User: The target is a bacterial HicB-like antitoxin domain-containing protein: MKTFRYPIVIEKAKYNYAAYCPDFPGCVATAKTIEEVQQQLTEALISHLENLKASNQPIPATKSQLGYIDIQIEIPAS
The starting nanobody, numbered sequentially, is: QVQLQESGGGLVQAGGSLRLSCAASGRTDDIFMMGWYRQAPGKERELVATIYLGGNIYYADSVRGRFTIARDNAKNTVYLQMNSLNPEDTAVYYCNAFVDEDEDTPGENYWGQGTQVTVSS

Model: All structures and binding changes here are computed predictions, not measurements.

User: Would you keep a candidate with Y to R at positions 52 and 58 in CDR2, plus D to L at position 100 in CDR3?

Model: Drop it; predicted binding suffers badly. In the starting nanobody, both tyrosines rest against target P25, while D100 hydrogen-bonds to the target's K14–N16 loop, which leucine's side chain cannot do. The candidate has no reliable pose, and no single substitution can be blamed yet.

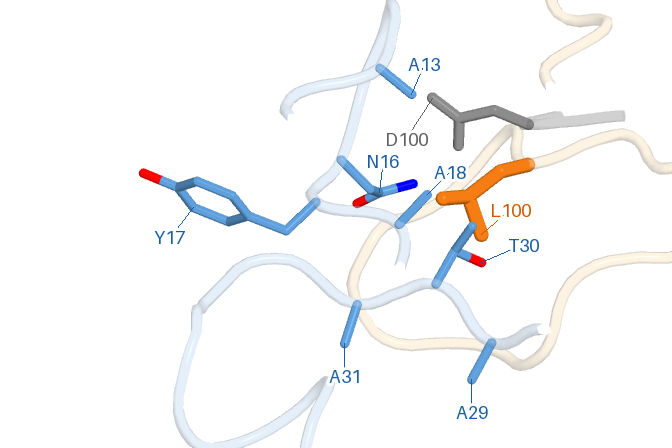
D to L at position 100, overlaid on the starting pose near target A13, N16 and T30, with the old side chain gray, the new orange and target residues blue. Dashes in these pictures mark polar contacts in a single prediction; only those that persist from model to model count as bonds in the text.

User: What is your verdict on Y to R at position 52, D to S at position 100 and E to L at position 101?

Model: Very unfavourable; predicted binding falls sharply. Binder E101 only grazes target Y15, but Y52 and D100 both supply packing and hydrogen bonds. Again, no dependable pose emerges.

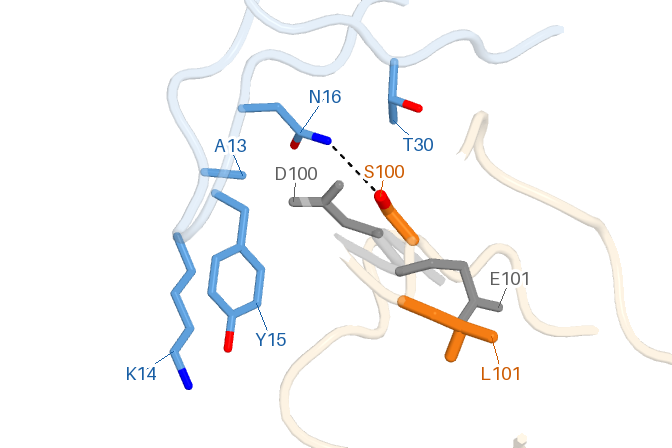
D to S at position 100 and E to L at position 101, near target K14, Y15 and N16.

User: Does N to Y at position 109, in CDR3, strengthen or weaken binding?

Model: It is predicted to strengthen it. The asparagine has no lasting contact, whereas the longer tyrosine packs against target V28 and hydrogen-bonds to the backbone of G26 and V28. That may outweigh the contacts CDR1 loses with target K14 and Y15. This becomes the template, the design that further substitutions build on.

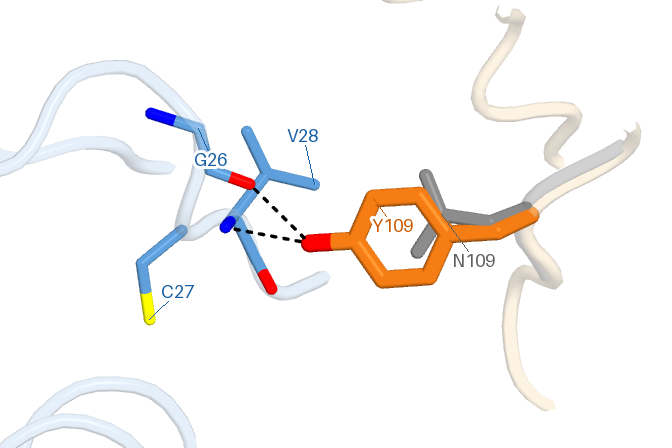
N to Y at position 109, beside target G26, C27 and V28.

User: Keep or drop F to W at position 32, in CDR1?

Model: Drop it; predicted binding suffers. Phenylalanine lies against target E11, A18, Y20 and V28. Tryptophan leaves Y20 and V28 for A13, N16, Y17 and T30, and binder L53 loses touch with target A13. The larger ring probably fits this hydrophobic patch less well.

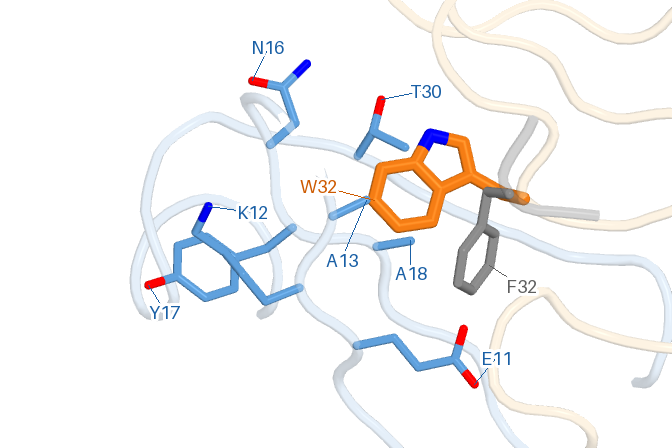
F to W at position 32, near target E11, A13, A18 and T30.

User: How do you judge V to T at position 99, T to S at position 105 and Y to N at position 109, all in CDR3?

Model: Neutral; predicted binding is flat. Positions 99 and 105 make no stable contact either way. Restoring N109 removes the contacts with target G26 and V28 without apparent cost, which casts some doubt on how much the tyrosine contributes. The template keeps Y109.

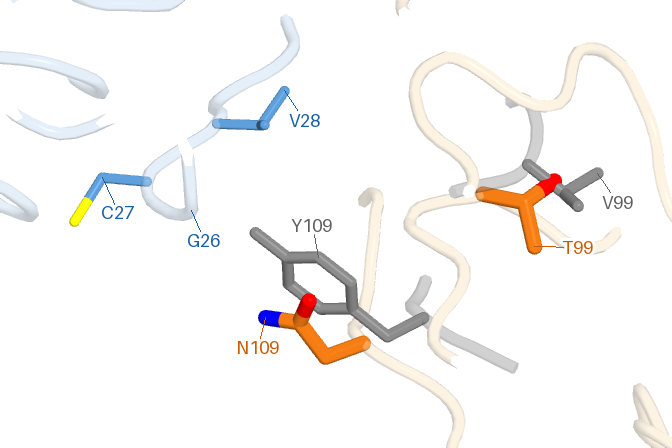
Y to N at position 109 and V to T at position 99, with target G26, C27 and V28.

User: What does D to I at position 30, in CDR1, do to binding?

Model: It is predicted to strengthen it. Aspartate packs against target K14 and hydrogen-bonds to its backbone, while isoleucine merely brushes K14 and Y15. Binder L53 loses target A13, but binder D100 gains packing there and hydrogen bonds to the K14 and Y15 backbone. The benefit may therefore be indirect. I30 joins the template.

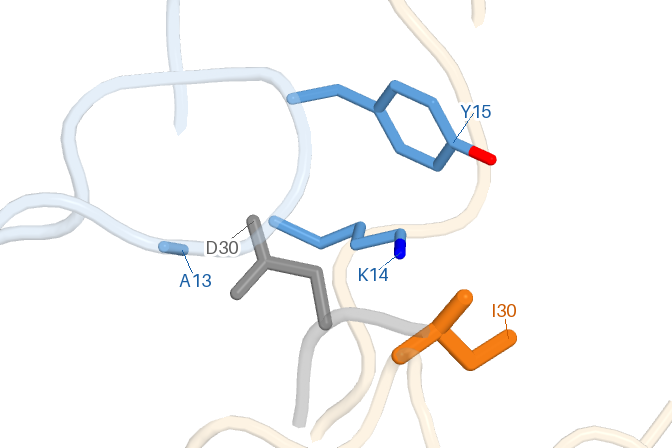
D to I at position 30, near target A13, K14 and Y15.

User: Would you keep D to G at position 102, in CDR3?

Model: Either way; predicted binding doesn't shift. This residue hydrogen-bonds to target N16 through its own backbone, which glycine does too. Binder I30 settles against target K14, but the template stays unchanged.

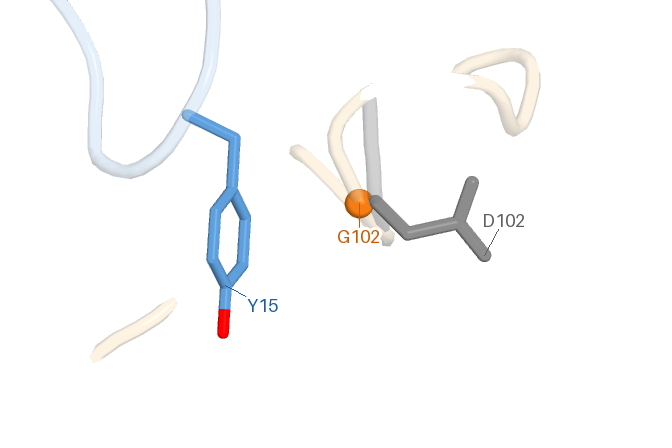
D to G at position 102, near target Y15.

User: And the verdict on E to P at position 103, next door?

Model: Neutral; computed binding holds level. Both residues pack against target Y15, suggesting that this contact needs no charge. The template stands.

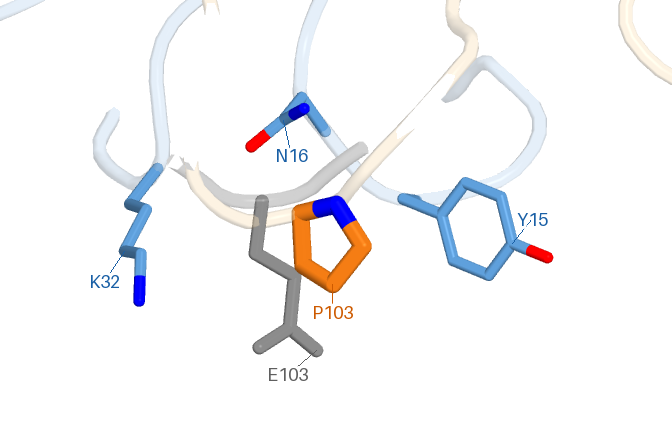
E to P at position 103, near target Y15, N16 and K32.

User: Does Y to R at position 52 alone strengthen or weaken binding?

Model: It is predicted to weaken it greatly. Tyrosine packs against target Y20 and P25 and hydrogen-bonds to the P25 backbone; arginine yields no trustworthy pose. A flexible, charged chain probably suits those rings poorly. This substitution could by itself account for the first two candidates, leaving the cost of changing D100 unknown.

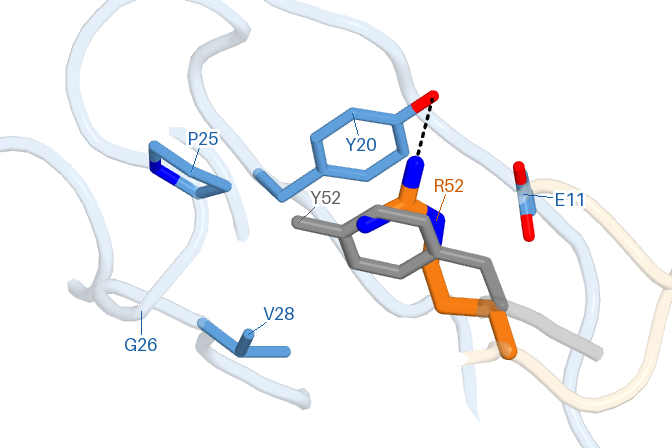
Y to R at position 52, near target E11, Y20 and P25.

User: Keep or drop D to E at position 104, in CDR3?

Model: Either way; predicted binding hardly moves. Aspartate forms a salt bridge with target K32 that the longer glutamate loses, so the bridge seems to add little. The template retains D104.

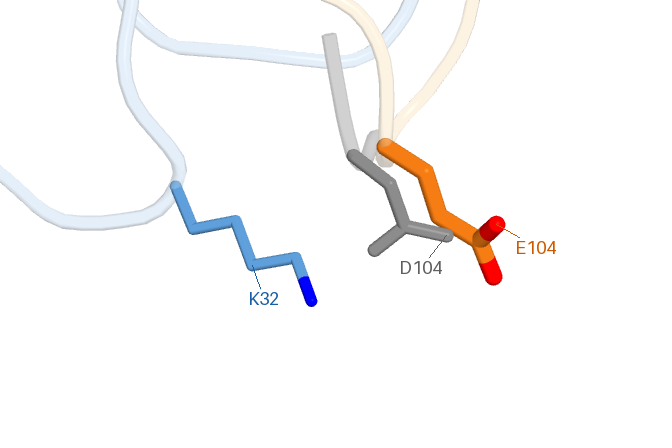
D to E at position 104, with target K32.

User: How do you rate F to W at position 32, Y to L at position 52 and N to P at position 56?

Model: Very unfavourable; predicted binding plunges. All three original residues touch target Y20, with N56 in CDR2 hydrogen-bonding to it. Altering them together leaves no credible pose. Tryptophan is costly alone, but the shares of leucine and proline cannot be separated.

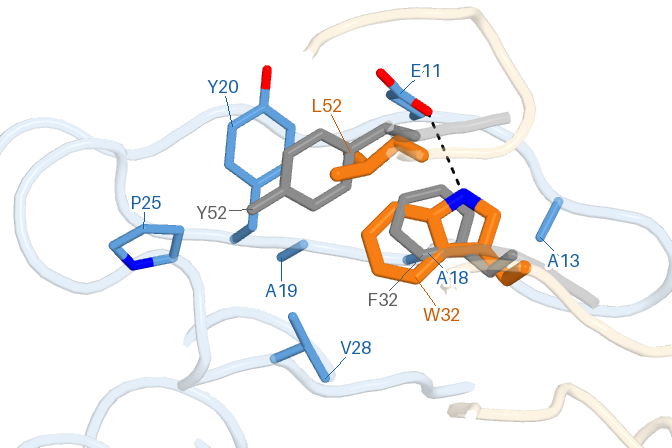
F to W at position 32 and Y to L at position 52, near target A18, Y20 and P25.

User: What happens to binding with I to G at position 30, D to G at position 102 and E to P at position 103?

Model: It is predicted to strengthen. G30 only skims target K14, which binder D29 now packs against. G102 preserves the backbone bond to target N16, and P103 stays against Y15. Those last two are neutral individually, but G30 is untested alone, so the credit belongs to the combination. All three enter the template.

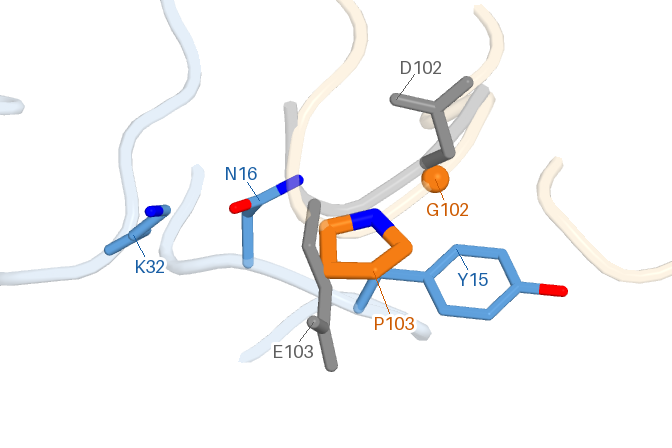
E to P at position 103 and D to G at position 102, near target Y15, N16 and K32.

User: Would you keep F to H at position 32?

Model: Drop it; predicted binding suffers heavily. Histidine gains a hydrogen bond to target E11 and touches A13 and A18 but, like tryptophan, gives up Y20 and V28. A polar bond apparently cannot replace that hydrophobic packing.

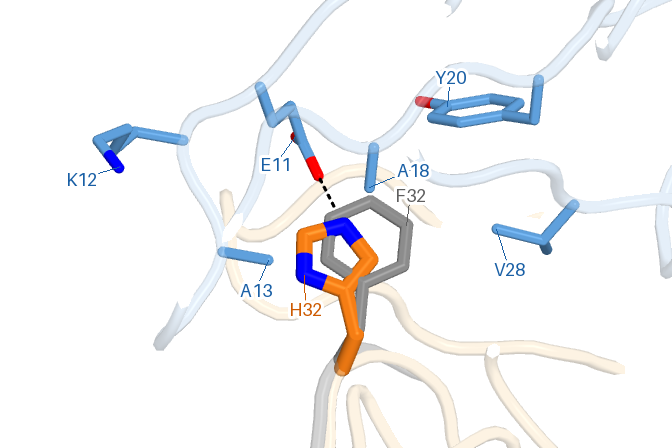
F to H at position 32, near target E11, A18, Y20 and V28.

User: What verdict does E to K at position 108, in CDR3, get?

Model: Neutral; predicted binding is flat. Neither side chain engages the target consistently, which probably explains why reversing the charge matters so little. The template keeps E108.

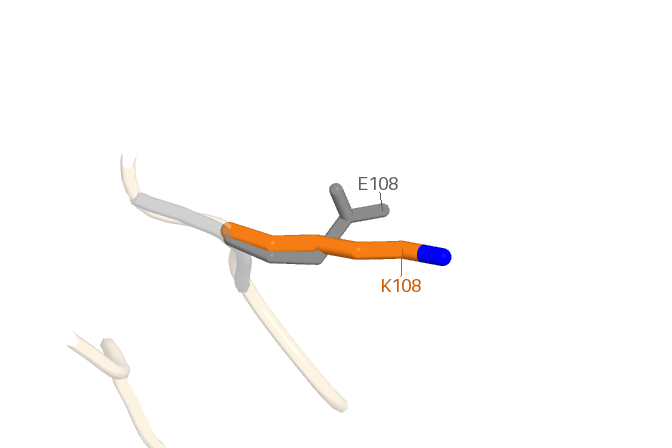
E to K at position 108, with no target residue close enough to draw.

User: Is binding stronger or weaker with D to N at position 29, Y to S at position 52 and D to E at position 104?

Model: Predicted to be weaker. In CDR1, N29 loses aspartate's salt bridge to target K14. S52 still touches target Y20 but trades the P25 backbone bond for one to E11, while E104 keeps the K32 bridge this time. New contacts from binder F32, M33 and N56 do not compensate. Positions 29 and 52 are both plausible causes, and the template stays.

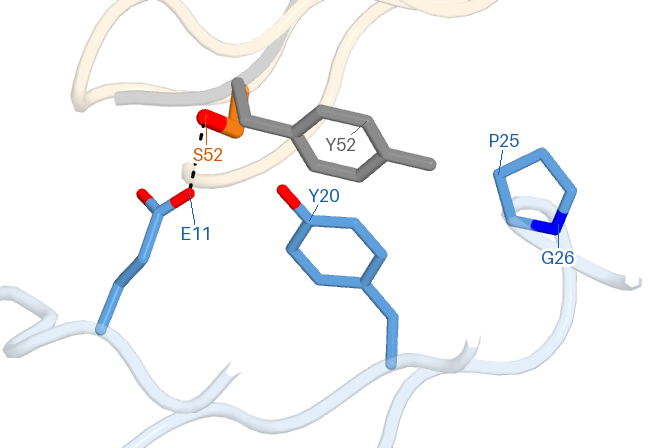
Y to S at position 52, near target E11, Y20 and P25.

User: Keep or drop Y to H at position 58, T to E at position 105 and E to K at position 108?

Model: Either way; predicted binding doesn't shift. Histidine rests against target P25 as tyrosine does, position 105 still just grazes target N16, and position 108 remains unengaged. None is carried forward.

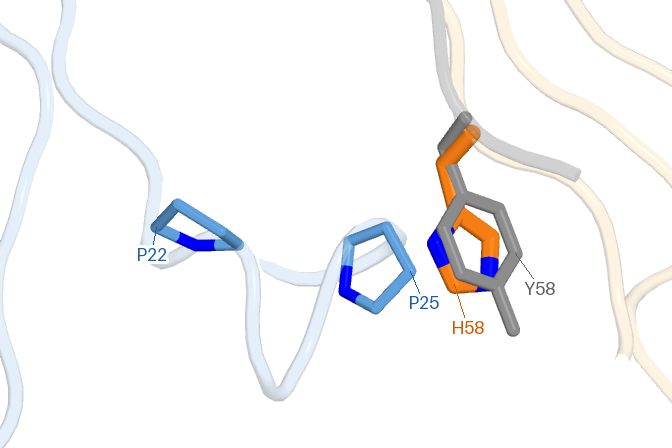
Y to H at position 58, near target P22 and P25.

User: And your verdict on Y to H at position 58 alone?

Model: Neutral; computed binding is about the same. Either ring appears adequate against target P25, so the template keeps Y58.

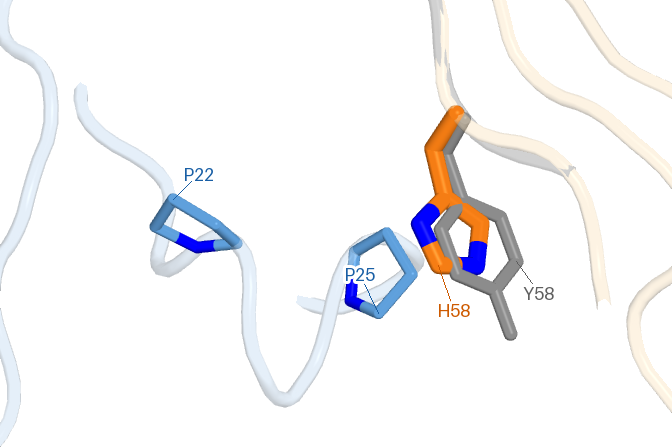
Y to H at position 58 on its own, beside target P22 and P25.

User: Which design is best overall?

Model: The current template, carrying G30, G102, P103 and Y109. It is predicted to bind far better than the starting nanobody, with moderate confidence in the modelled interface.

Its sequence is: QVQLQESGGGLVQAGGSLRLSCAASGRTDGIFMMGWYRQAPGKERELVATIYLGGNIYYADSVRGRFTIARDNAKNTVYLQMNSLNPEDTAVYYCNAFVDEGPDTPGEYYWGQGTQVTVSS

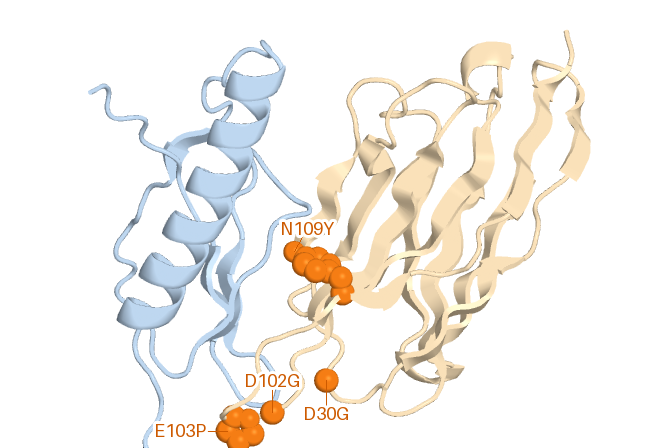
The final complex, with the target pale blue, the binder pale orange and side chains that differ from the start as orange spheres.

User: What does this target want from a binder?

Model: The predictions favour phenylalanine at binder position 32, against target A18, Y20 and V28, and tyrosine at 52, against Y20 and bonded to the P25 backbone. Binder D100 holds the target's K14–N16 loop and D29 pairs with K14, though neither is tested alone. Tyrosine at 109 is favoured, with some doubt, for reaching the backbone of target G26 and V28.

Position 58 accepts tyrosine or histidine, and 102 to 104 and 108 tolerate the changes tried. At 30, isoleucine is preferred to aspartate, and glycine does well alongside G102 and P103. The predictions argue against tryptophan or histidine at 32 and arginine at 52, and every candidate that replaces Y52 fares worse.